Client: Which surface of the target does this nanobody cover?

Consultant: The target is an acyltransferase from a Candidatus Woesearchaeota archaeon, possibly just one domain, and the nanobody covers a patch of loops, strands and a little helix. All structures and binding effects here are computed, not measured.

Client: Here is the target: MNKPIARKHQNVIRVFKNKIICLIARYCISNSLRIFLYRFAGVKIGKNVFIGIETFLDDQFPHLIKIEDNVVISFRAILVVHDMKKVVRPIIIRKNSYIGCSSIILPGIIVGENSFVAAGSVVTKDVLSDTVVAGVPAKFLKKMDKSIR

And the starting nanobody, our first parent: QVQLVESGGGLVQAGDSLRLACAASGITSSIETIGWFRQAPGKEREYIARISIIGGKTYYADSVKGRYTISRDNAKNTAYLQMNSLKPEDTANYYCAANDIPVDSDSSRYYDYWGQGTQVTVSS

Numbering runs sequentially along each chain, with no antibody scheme. What about swapping binder Arg109 to Lys and Asp112 to Ile, both in CDR3?

Consultant: Predicted affinity rises, making this the parent. Lys109 keeps arginine's contacts with target Gly108, Ile110 and Asp126. Ile112 trades salt bridges to target Lys66 and Arg94 for packing on Lys66, and escapes the like charge of Glu68. Neither swap can take sole credit.

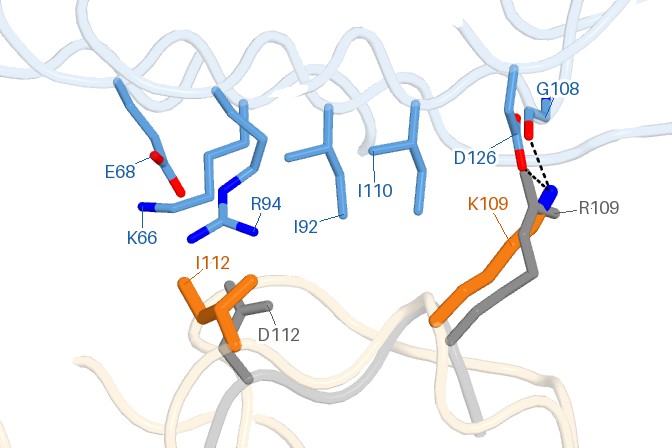
Arg109 to Lys and Asp112 to Ile near target Asp126 and Lys66, with old side chains gray, new ones orange and target residues blue. Dashes in these pictures mark polar contacts in a single prediction; the description keeps to bonds found in a majority of the models.

Client: Asp104 to Tyr and Lys109 to Asp?

Consultant: Predicted binding is greatly reduced, with no reliable placement. Asp104 rests on target Ile5, where tyrosine may crowd, and Asp109 would face target Asp126 with repulsion instead of attraction. The parent stays.

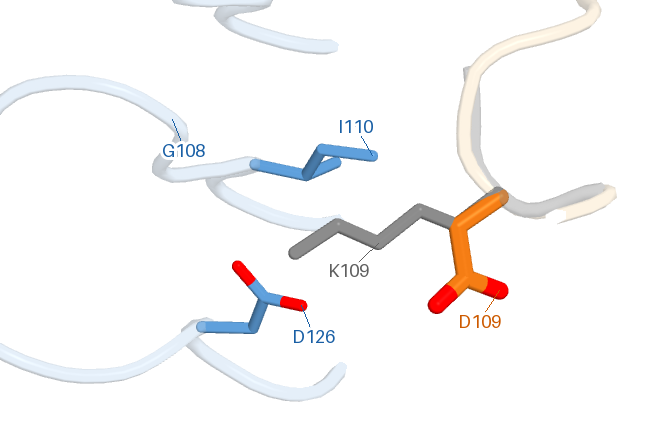
Lys109 to Asp, overlaid on the parent's pose, with target Gly108, Ile110 and Asp126.

Client: Ile101 to Glu and Lys109 to Met?

Consultant: The pair is predicted to be very harmful, leaving the pose uncertain. Ile101 lies against target Lys44, Lys66, Pro90 and Ile92, whose carbon surfaces probably suit glutamate poorly despite the lysines' charge. Methionine cannot form the salt bridge to target Asp126.

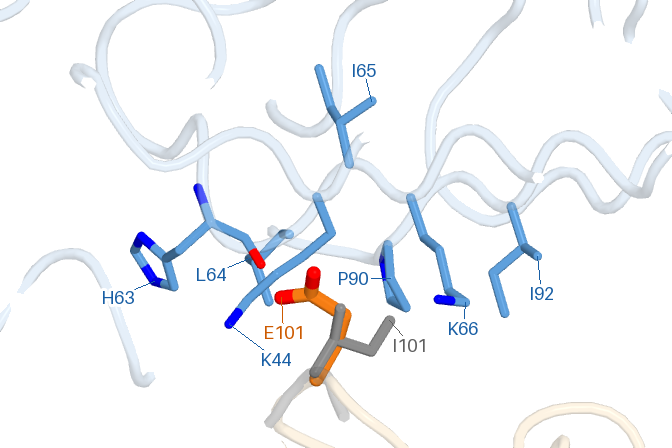
Ile101 to Glu, overlaid on the parent's pose, with target Lys44, Lys66, Pro90 and Ile92.

Client: Pro102 to Ala and Tyr113 to His?

Consultant: Predicted affinity falls sharply, and no dependable pose emerges. Pro102 sits against target His63 and Leu64, while Tyr113 only grazes target Lys66. Alanine may cover too little, though either swap could be responsible.

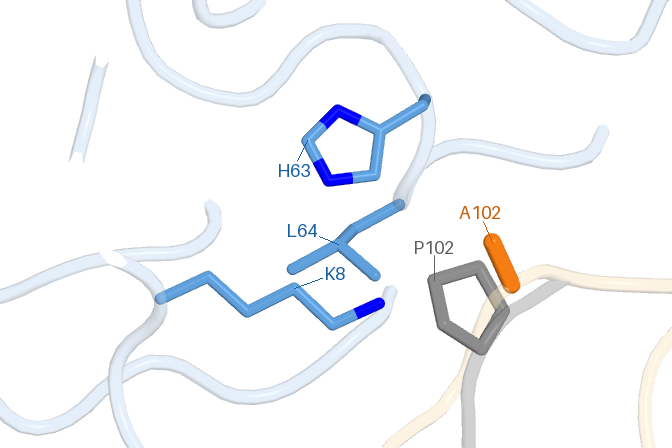
Pro102 to Ala beside target His63 and Leu64.

Client: Asp100 to Gln and Pro102 to Gln?

Consultant: This variant is predicted to bind far more weakly, again without a trustworthy pose. Neutral Gln100 gives up the salt bridge to target Lys66, and polar Gln102 seems a poor partner for target Leu64.

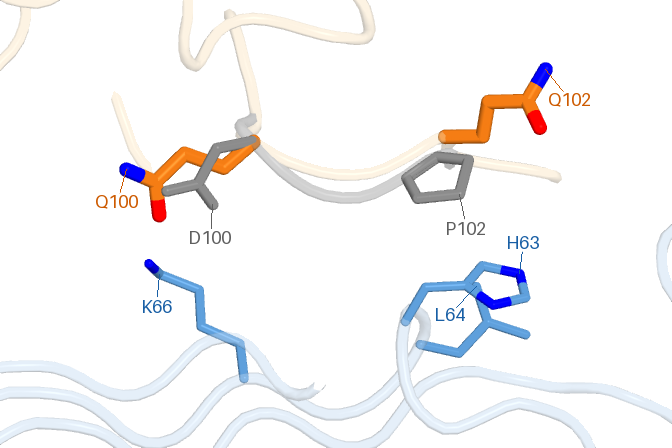
Asp100 to Gln and Pro102 to Gln, overlaid on the parent's pose, with target His63, Leu64 and Lys66.

Client: Lys57 to Asp in CDR2, with Pro102 to Ile?

Consultant: Predicted binding is improved, and both swaps carry forward. Lys57 has no lasting contact, whereas Asp57 touches target Ile5, pairs with Lys8 and hydrogen-bonds to His9. Ile102 leaves target His63 but spans Ile5, Ala6 and Leu64, a good hydrophobic match. More of CDR2 engages, although binder Glu32 loses its salt bridge to target Lys44.

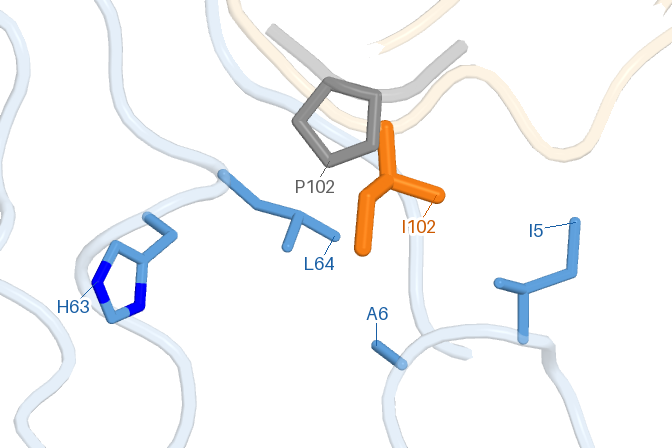
Pro102 to Ile with target Ile5, Ala6, His63 and Leu64.

Client: Gly55 to Tyr and Lys109 to Arg?

Consultant: Predicted binding is essentially unchanged, so the parent stays. Tyr55 covers target Ile5 and His9, where glycine only brushes His9. Arg109 keeps the target Asp126 bridge and hydrogen-bonds to the Gly108 backbone. Lost packing by binder Ser52, Ile54 and Ile102 may offset those gains.

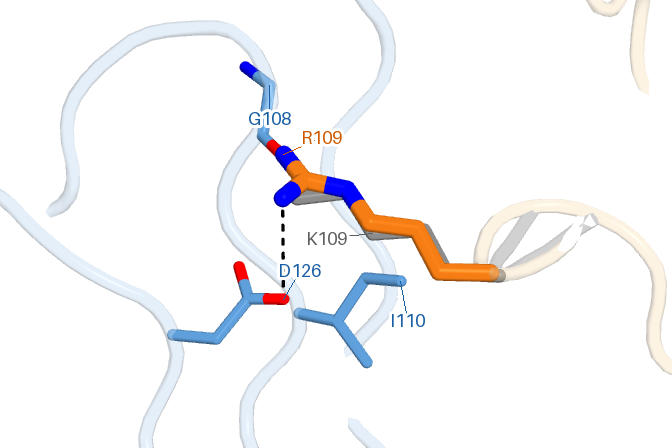
Lys109 to Arg with target Gly108, Ile110 and Asp126.

Client: Ile54 to His and Gly55 to Asn?

Consultant: Together they are predicted to be harmful. Asn55 gains a hydrogen bond to target His9, but His54 loses isoleucine's packing there, and binder Ser52 and Asp57 leave target Ile5. The new bond apparently doesn't compensate.

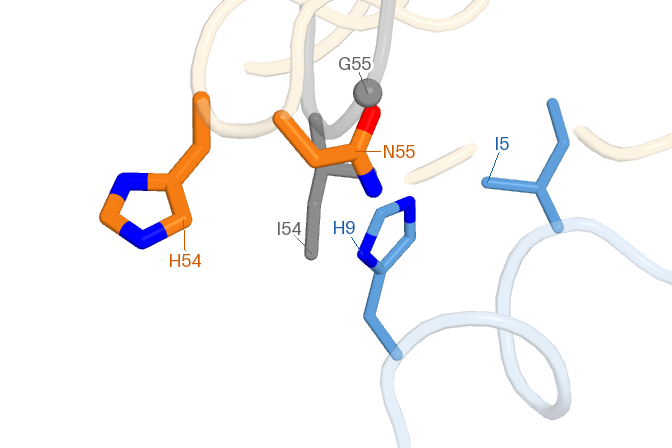
Ile54 to His and Gly55 to Asn near target Ile5 and His9.

Client: Asp57 to Glu and Ile102 to His?

Consultant: Predicted affinity falls a long way. Glu57 keeps the charge, yet its longer side chain merely skims target Lys8, losing aspartate's contacts. The more polar His102 retains target Leu64 but lets go of Ile5 and Ala6.

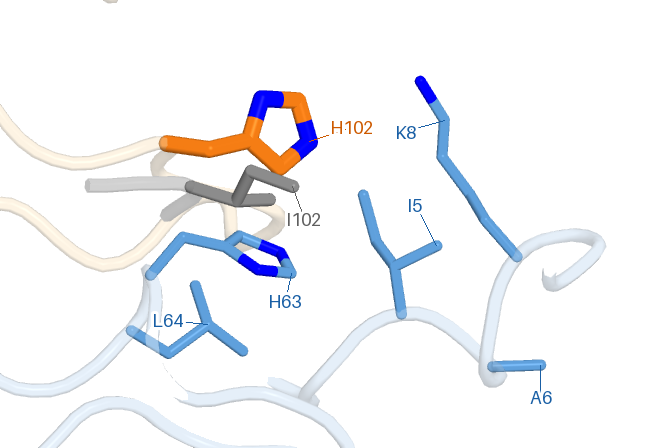
Ile102 to His with target Ile5, Ala6 and Leu64.

Client: Ile101 to His and Tyr110 to Asn?

Consultant: Predicted binding is heavily reduced, and the pose is unresolved. In the parent, Ile101 meets target Leu64, Pro90 and Ile92, while Tyr110 lies on target Pro90 and Ile110 and hydrogen-bonds to the Gly108 backbone. Both replacements probably weaken this hydrophobic center.

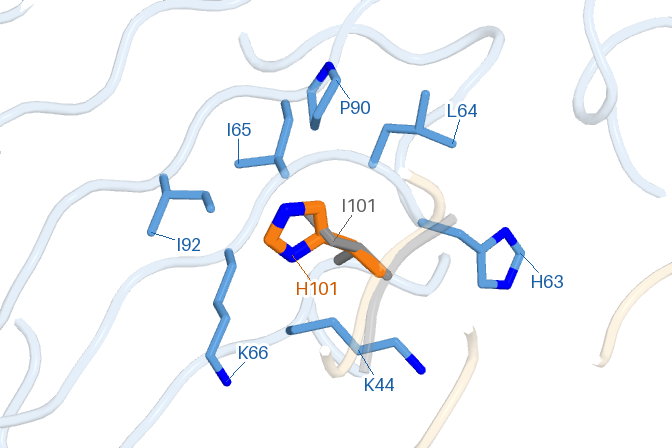
Ile101 to His, overlaid on the parent's pose, with target Leu64, Pro90 and Ile92.

Client: Ile102 to Pro and Lys109 to Arg?

Consultant: The variant is predicted to bind more weakly. Proline regains target His63 but abandons Ile5 and Ala6. Arg109 keeps the target Asp126 bridge while approaching the like charge of Arg89. Arginine appears tolerated alongside Tyr55, so proline is the likelier cause.

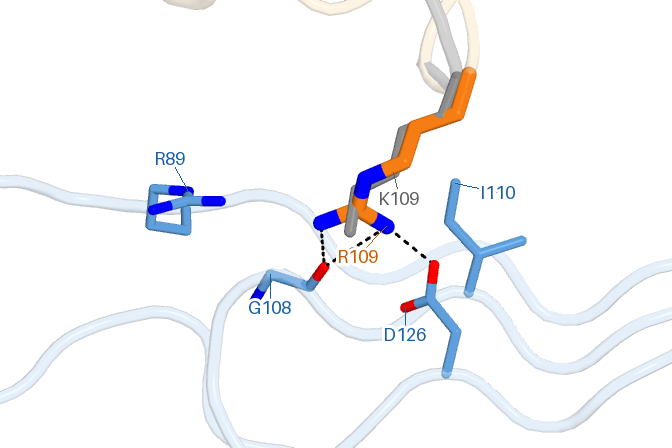
Lys109 to Arg with target Arg89, Gly108, Ile110 and Asp126.

Client: Tyr59 to His in CDR2, with Ile112 to Asp?

Consultant: Predicted affinity rises, giving a new parent. Position 59 shifts from target Ile5 to Asn2. Asp112 restores salt bridges to target Lys66 and Arg94, despite nearby Glu68. Binder Asn99 and Ile102 add hydrogen bonds to target Lys66 and His63, respectively. Both removing and restoring Asp112 accompany gains, so its own contribution is unclear.

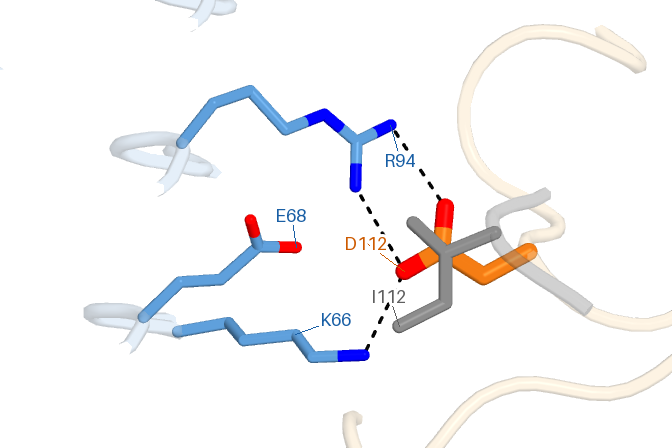
Ile112 to Asp with target Lys66, Glu68 and Arg94.

Client: His59 to Gln and Asn99 to Gln?

Consultant: These are predicted to be harmless, but bring no gain and aren't kept. Gln99 preserves the amide's hydrogen bond to target Lys66. Gln59 leaves target Asn2 and only grazes Ile5, suggesting that the Asn2 contact matters little.

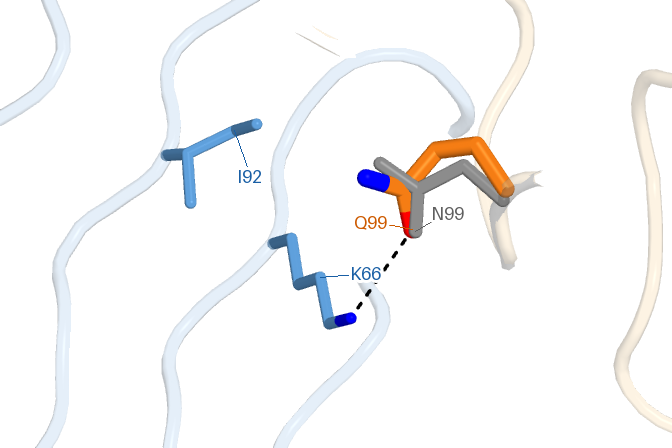
Asn99 to Gln with target Lys66 and Ile92.

Client: Ile54 to Arg and Gly55 to Asp?

Consultant: The pair is predicted to be helpful and becomes the parent. Ile54 hardly reaches target His63, whereas the longer Arg54 lies against it and forms a hydrogen bond. Asp55 makes no persistent contact. Binder Asp104 gains target Val88, while Asp57 loses its hold on target Ile5, Lys8 and His9.

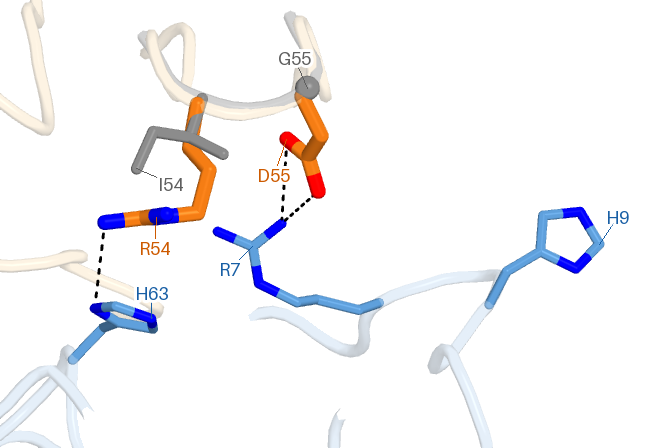
Ile54 to Arg and Gly55 to Asp near target Arg7, His9 and His63.

Client: Arg54 to Ile and Asp104 to Ala?

Consultant: Predicted binding is reduced, so the parent stands. Ile54 touches target His63 but cannot hydrogen-bond through its side chain. The smaller Ala104 exchanges packing on target Ile5 and Val88 for a backbone hydrogen bond to Ile5. Either loss could matter.

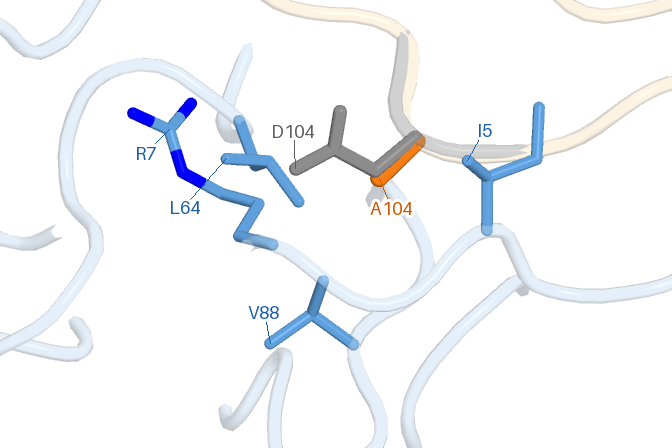
Asp104 to Ala with target Ile5 and Val88.

Client: Which design is best overall?

Consultant: The current parent, predicted to bind far more tightly than the start, with a confidently modelled interface. It carries Arg54, Asp55, Asp57, His59, Ile102 and Lys109.

Its sequence is: QVQLVESGGGLVQAGDSLRLACAASGITSSIETIGWFRQAPGKEREYIARISIRDGDTHYADSVKGRYTISRDNAKNTAYLQMNSLKPEDTANYYCAANDIIVDSDSSKYYDYWGQGTQVTVSS

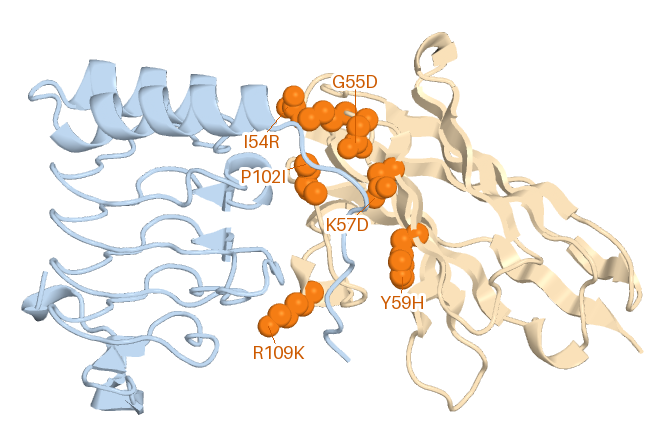
The final complex, with the target pale blue, the binder pale orange and side chains differing from the start as orange spheres.

Client: What does this target want from a binder?

Consultant: The predictions favor a hydrophobic CDR3 center: binder Ile101, Ile102 and Tyr110 covering target Leu64, Pro90, Ile92 and Ile110. Around it, they favor lysine or arginine at binder position 109 facing target Asp126, Asp100 and an amide at 99 facing target Lys66, and Arg54 reaching target His63. Binder positions 59 and 112 look more flexible.

They disfavor polar replacements at binder positions 101 and 102, shrinking 102 or 110, and losing the positive charge at 109. Because the swaps come in pairs, each single-position preference remains an inference.